# Minibinder substitutions against a DUF2190 family protein

Target, a DUF2190 family protein: MKNYIQPGDSITVPAPADVKSGDLVVVGDLFGVAQFSAKAGEDVEISTKGVFGLPKVSAQAWAVGAKVYYVAADKNISTAASGNTFIGHATEAAANPSDFGAVRLSV

Starting binder: SNYYDAAYLRRIFERIVRLVRRYARRQGGARAERFARTLIRKAKKYIEEHNYRMTLEEIQTLAQRVADIMYNHFRGVSKSEVIYEILFQ

Here is the predicted structure of the unmutated complex.
């Protein structure tokens, strides 16, 4: 197959800002969780598959299966869709308030 | 939680170096060699960021991340075999 490049569950992207291992990285509509740290502009490998604890909008409850979105201004995850990047689904309920939620990435 | 010391982590790192270089040489070409050096550097930086003190879970996470990346950039990689070789060989 001459057009196959790689499996895609780990991809290399330019870091849009300084990132630490475990941070959600978003480049346009492409996203994943950083596997190592990187400085802004440096290539970083991101995992596009898995369930990750990510920072969430505090005063917002999540139900299992809720669609969740990245809010670029706040760098956290919300159920609010408009103007935000879809990243996947909650795999656990999260309280209102709570600071982290479990997200299965849907690339 | 039990921590593994610098001597143990240097052995883990040596295994990562050998594996990554072996697969890069098999892949061939300057791109593969450059990628291998970058991956090795990032694995070393990860250990340094933990101050050469890592739990078993942290070591397993490093092995998994190296295996995921190798699987995505080198041909013929088995993630489970890479993880086993890093942890136990």
């Amino acid at each position: 197959m001459k057009n196959y490049i790689q499996p895609g569950d780990s991809i290399t992207v330019p870091a849009p800002a300084d990132v630490k291992s475990g941070d959600l990285v978003v480049v346009g509509d492409l996203f994943g969780v950083a596997q190592f740290s990187a400085k802004a502009g440096e290539d970083v490998e991101i995992s596009t598959k898995g369930v990750f604890g990510l920072p969430k909008v505090s005063a917002q409850a999540w139900a299992v299966g809720a669609k969740v979105y990245y809010v670029a201004a706040d760098k956290n995850i919300s159920t609010a869709a408009s103007g935000n990047t879809f990243i996947g689904h909650a795999t656990e309920a999260a309280a209102n308030p709570s600071d982290f939620g479990a997200v299965r990435l849907s690339v | 939680s039990n921590y593994y010391d610098a001597a143990y982590l240097r052995r883990i790192f040596e295994r990562i170096v050998r594996l990554v270089r072996r697969y890069a040489r098999r892949q061939g070409g300057a791109r593969a060699e450059r990628f291998a050096r970058t991956l090795i550097r990032k694995a070393k930086k990860y250990i340094e960021e933990h101050n050469y003190r890592m739990t078993l879970e942290e070591i397993q996470t490093l092995a998994q991340r190296v295996a995921d990346i190798m699987y995505n950039h080198f041909r013929g990689v088995s993630k489970s075999e890479v993880i086993y070789e890093i942890l136990f060989q």

All structures and binding changes described here are computed predictions, not experimental observations.

## Asparagine 72 to arginine

Binder Asn72 rests against target Pro7 and Ser10 and hydrogen-bonds to Gly8 and Asp9. Does arginine offer any benefit over the starting binder, the initial reference?

None; it is a large predicted liability, with no reliable bound structure. Arginine is probably too long to fit against this target loop.

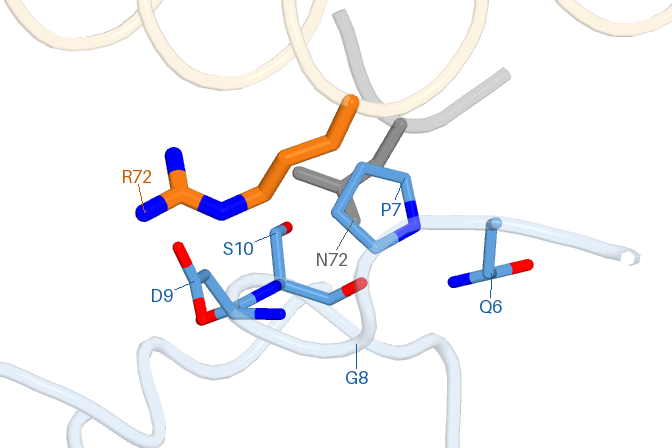
Asparagine 72 (gray) to arginine (orange), with target residues Gln6 through Ser10 in blue. Throughout, dashed lines are the polar contacts of just the one model drawn; a bond that most other predictions lack is treated as absent in the text.

## Asparagine 72 to tyrosine

What verdict would you give tyrosine in place of the same loop-binding asparagine?

Very unfavourable; predicted binding drops sharply and the binder's placement becomes uncertain. A bulky ring presumably cannot reproduce the small amide's hydrogen bonds.

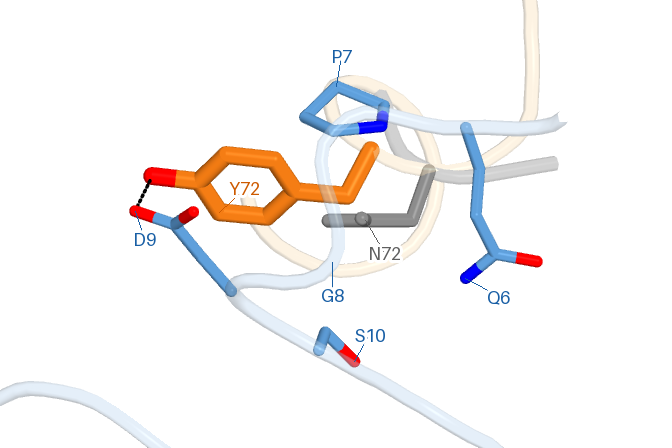
Asparagine 72 to tyrosine, beside target Pro7, Gly8 and Asp9.

## Phenylalanine 35 to serine, isoleucine 69 to leucine

Binder Phe35 grazes target Thr12 and Glu45, while Ile69 sits against target Gln35, Phe36 and Glu45. Does this mutant hold the target more firmly than the reference?

No, far less firmly in the prediction, which yields no convincing complex. Either the lost ring or the altered branching could be responsible.

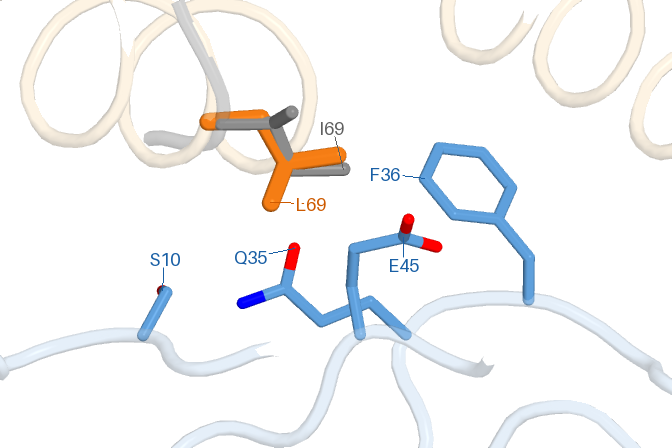
Isoleucine 69 to leucine, near target Gln35, Phe36 and Glu45.

## Tyrosine 46 to phenylalanine

Binder Tyr46 touches target Ser21 and Phe36. What does removing its hydroxyl do to binding?

Predicted binding is about unchanged, and the reference stays. Phe46 loses target Ser21 but still meets Phe36, suggesting that the ring matters more than the hydroxyl.

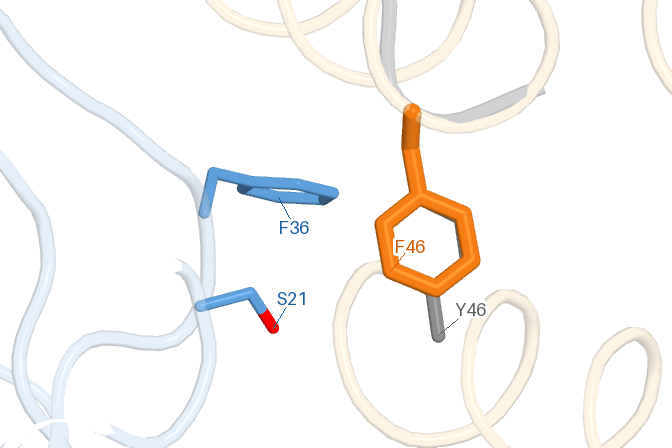
Tyrosine 46 to phenylalanine, with target Ser21 and Phe36.

## Lysine 45 to arginine

Binder Lys45 only brushes target Ser37. Is there any benefit from arginine?

Yes, a predicted benefit, and this mutant becomes the reference. Arg45 hydrogen-bonds to the backbone of target Ser37 and forms a salt bridge with Glu42, while binder Arg65 gains contact with target Phe36. Arginine's broad charged tip likely reaches partners that lysine misses.

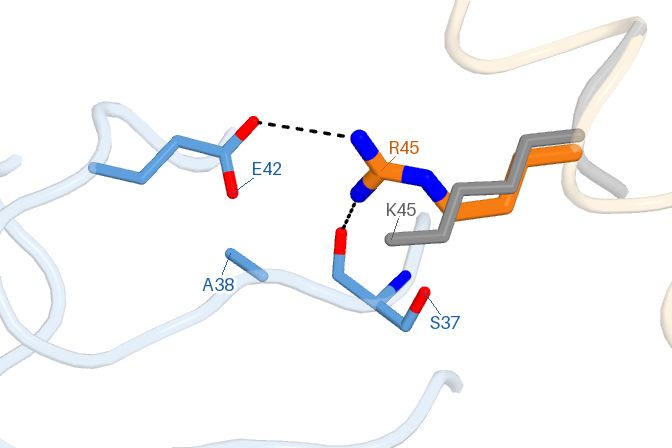
Lysine 45 to arginine, near target Ser37, Ala38 and Glu42.

## Arginine 65 to histidine, isoleucine 69 to threonine

Both binder residues lie against target Gln35 and Phe36. Arg65 also hydrogen-bonds to target Ser21 and the Gln35 backbone, and Ile69 touches target Glu45. How would you judge this pair?

Unfavourable; predicted binding goes down. His65 keeps the packing without the hydrogen bonds, and Thr69 retains only target Glu45. Despite some new packing elsewhere, binder Arg45 loses its salt bridge and Asn72 part of its hold on the loop. Either shorter side chain may be the cause.

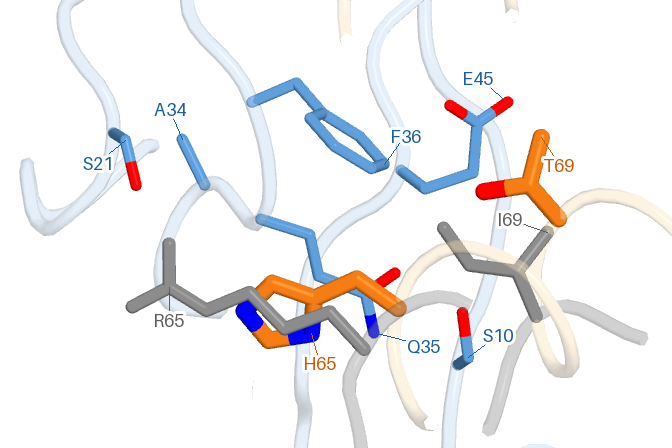
Arginine 65 to histidine and isoleucine 69 to threonine, with target Ser21, Gln35, Phe36 and Glu45.

## Asparagine 72 to tyrosine, alongside Arg45

Binder Asn72 now touches target Pro7 and hydrogen-bonds to Asp9 and the backbones of Gly8 and Ser10. Does tyrosine give a firmer hold in this background?

No, the modelled hold is far weaker, again without a dependable arrangement. The loop appears to need a compact polar partner.

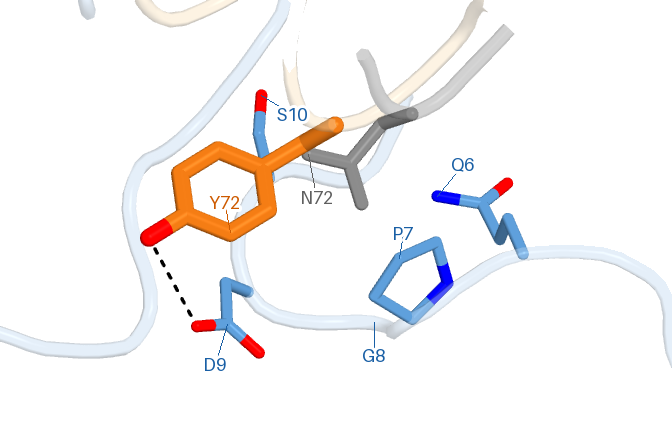
Asparagine 72 to tyrosine, along target Gln6 through Ser10.

## Tyrosine 71 to isoleucine

Binder Tyr71 leans on target Pro7. How does isoleucine affect binding?

It greatly impairs predicted binding, leaving no trustworthy complex. Aromatic rings often pair well with proline, but that contact hardly explains so large an effect.

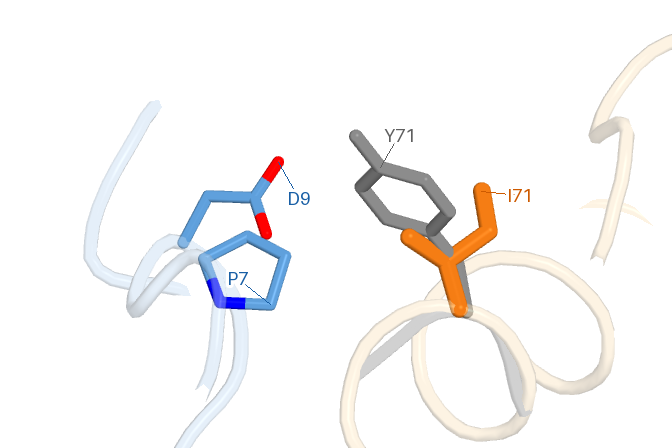
Tyrosine 71 to isoleucine, near target Pro7 and Asp9.

## Isoleucine 69 to arginine

Binder Ile69 nestles among target Gln35, Phe36 and Glu45. Is anything gained with arginine?

Nothing; it is a severe predicted liability, and the binder cannot be placed reliably. Even with glutamate nearby, a long charged chain probably fits this space poorly.

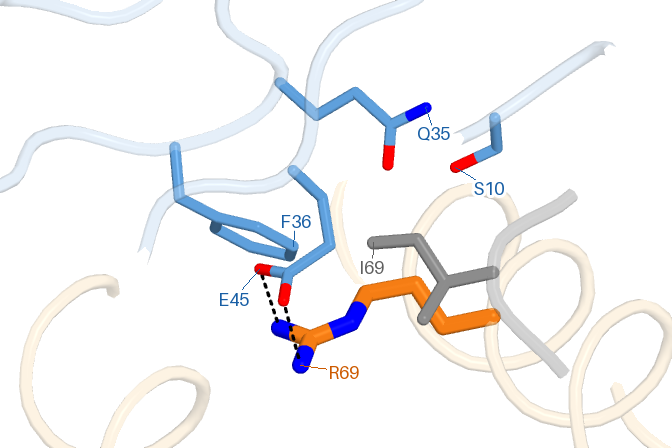
Isoleucine 69 to arginine, among target Gln35, Phe36 and Glu45.

## Tyrosine 46 to valine

In the reference, binder Tyr46 lies against target Phe36. What is your verdict on valine?

Strongly unfavourable; computed binding falls steeply, with no clear docking position. Since phenylalanine is tolerated, valine likely lacks the reach and surface of an aromatic ring.

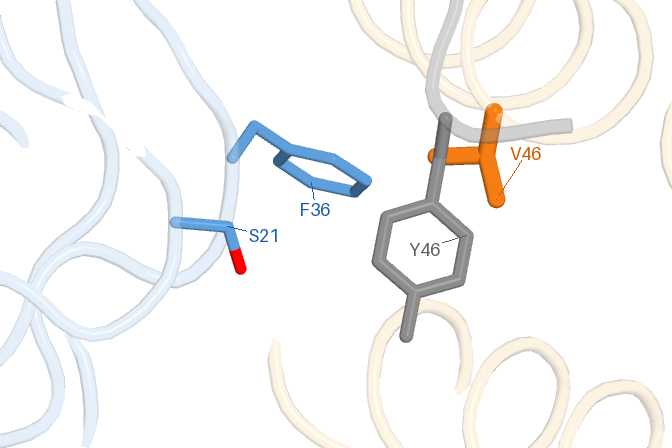
Tyrosine 46 to valine, beside target Ser21 and Phe36.

## Phenylalanine 35 to tyrosine

Binder Phe35 makes only glancing contact with target Thr12 and Glu45. Is the target held more firmly with tyrosine?

Yes, more firmly by prediction, making this the new reference. Tyr35 hydrogen-bonds to target Gln6 and settles against Thr12, so the hydroxyl plausibly anchors the ring. Among other shifts, binder Lys42 moves its salt bridge from target Glu45 to Glu42.

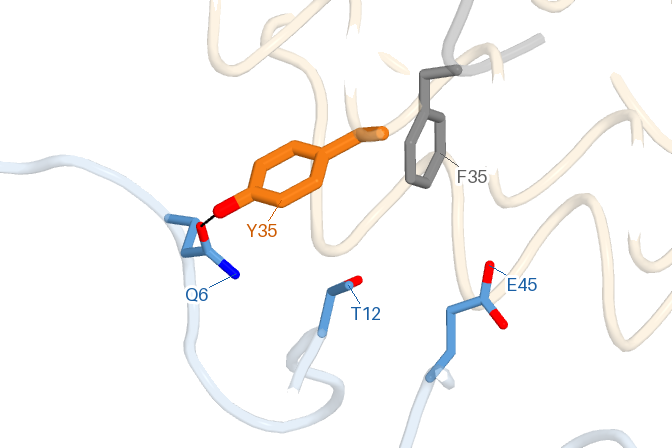
Phenylalanine 35 to tyrosine, with target Gln6, Thr12 and Glu45.

## Glutamate 49 to serine, isoleucine 69 to histidine

Binder Glu49 hydrogen-bonds to target Ser37, and Ile69 contacts target Gln35, Phe36 and Glu45. What do these substitutions do together?

They badly impair predicted binding, and no credible bound structure emerges. Serine may be too short or histidine too polar; this mutant cannot separate the effects.

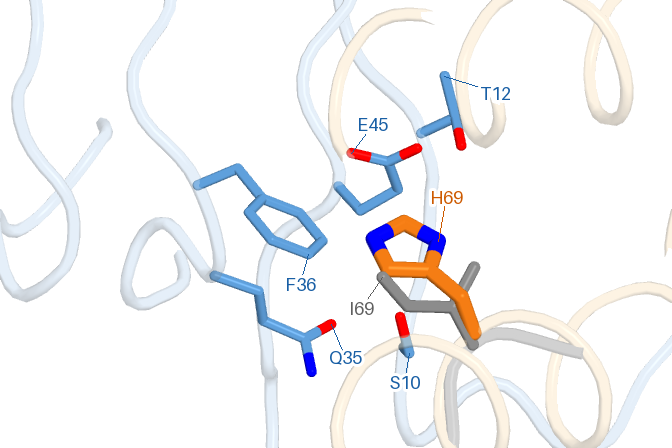
Isoleucine 69 to histidine, overlaid on the reference's pose, with target Gln35, Phe36 and Glu45.

## Lysine 42 to glycine, tyrosine 71 to isoleucine

Binder Lys42 touches target Phe36, Ala38 and Val44, pairs with Glu42 and hydrogen-bonds to the Asp43 backbone. Binder Tyr71 rests on target Pro7. Does replacing both bring any benefit?

Yes, a predicted benefit, and both enter the reference. Gly42 and Ile71 scarcely reach the target, and some neighbouring contacts disappear, but binder Arg34 now meets target Thr12 and Asp43, and binder Thr38 also meets Thr12. Removing the lysine may let its helix settle closer to the target's strands. Ile71 alone fares badly in an earlier reference, so context seems to matter, and neither substitution can take sole credit.

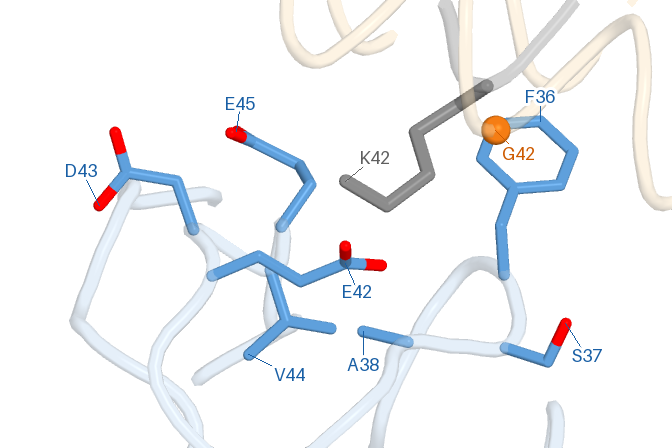
Lysine 42 to glycine, near target Phe36, Ala38, Glu42, Asp43 and Val44.

## Arginine 45 to glutamine

Binder Arg45 forms a salt bridge with target Glu42. How would you rate glutamine here?

Unfavourable; expected binding declines. Gln45 touches target Ser37 instead, and binder Arg34 loses target Thr12. The missing charge pair is the likely cost.

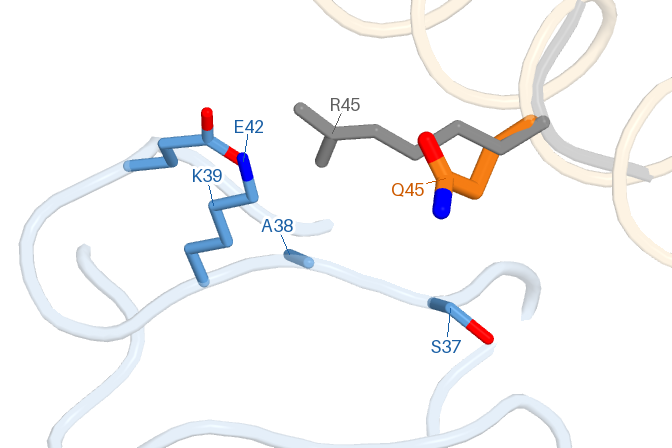
Arginine 45 to glutamine, with target Ser37 and Glu42.

## Glycine 42 to isoleucine, arginine 45 to tyrosine

Binder Gly42 skims target Phe36, while Arg45 pairs with target Glu42. Does this mutant grip more firmly than the reference?

No, its predicted grip is much weaker and its position unresolved. Crowding at binder position 42, loss of the salt bridge, or both could account for this.

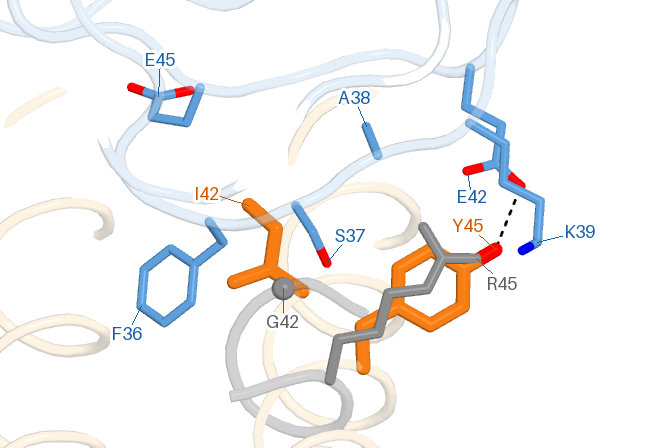
Glycine 42 to isoleucine and arginine 45 to tyrosine, near target Phe36, Ser37 and Glu42.

## Isoleucine 69 to tryptophan

Binder Ile69 still adjoins target Gln35, Phe36 and Glu45. What does tryptophan do to binding?

It sharply impairs modelled binding. Trp69 keeps target Gln35 and Phe36, even hydrogen-bonding to Gln35, but loses Glu45. Binder Arg41 also loses its salt bridge to target Glu42, suggesting that the large ring disturbs the neighbouring helix's fit.

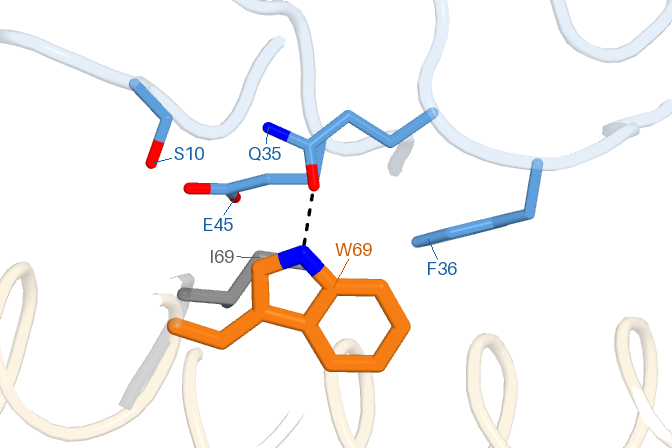
Isoleucine 69 to tryptophan, among target Gln35, Phe36 and Glu45.

## Threonine 38 to methionine, isoleucine 69 to leucine

Binder Thr38 contacts target Thr12, Asp43 and Val44, and Ile69 contacts target Gln35, Phe36 and Glu45. Is there any advantage in this pair?

None; it is a major predicted liability. Met38 trades target Thr12 for Glu45, Leu69 keeps isoleucine's partners, and binder Asn72 loses contacts with target Asp9 while gaining a hydrogen bond to Ser10. These modest shifts do not fully explain the drop or single out either substitution.

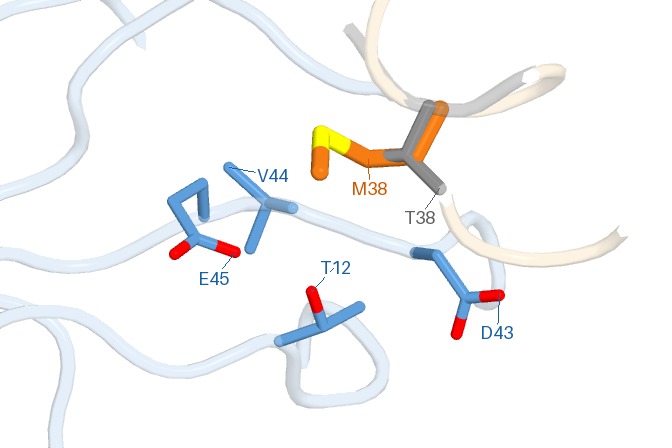
Threonine 38 to methionine, with target Thr12, Asp43, Val44 and Glu45.

## What this target wants from a binder

The best design overall carries Tyr35, Gly42, Arg45 and Ile71 and is predicted to bind far better than the start.

Final binder: SNYYDAAYLRRIFERIVRLVRRYARRQGGARAERYARTLIRGAKRYIEEHNYRMTLEEIQTLAQRVADIMINHFRGVSKSEVIYEILFQ

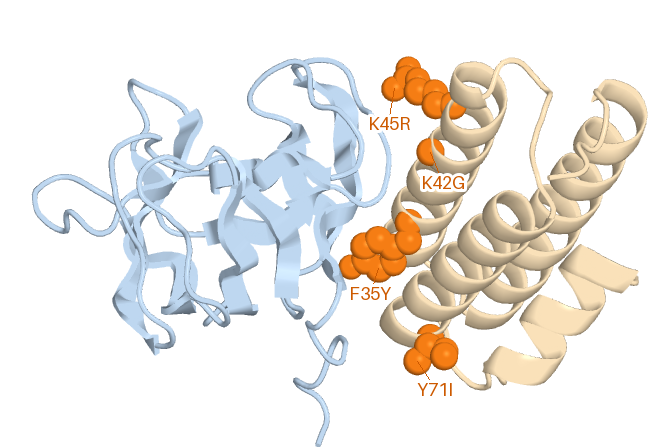
The final complex, with the target pale blue, the binder pale orange and side chains that differ from the start as orange spheres.

Around target Phe36, the predictions favour an aromatic ring at binder position 46 and isoleucine at 69, supported by binder Leu62 and Arg65. At the target loop around Asp9, they favour the small, hydrogen-bonding Asn72.

Along the binder's second helix, they favour Tyr35 to reach target Gln6 and Arg45 to pair with target Glu42. Binder Arg34, Thr38 and Arg41 cover the target's strands, and Glu49 hydrogen-bonds to target Ser37. Binder Gly42 and Ile71 are supported only as a pair, with Tyr35 present.

The predictions argue against bulky residues at binder position 72, arginine or tryptophan at 69, valine at 46 and glutamine at 45. Even leucine at 69 deserves caution, since both double mutants containing it are predicted to bind far worse.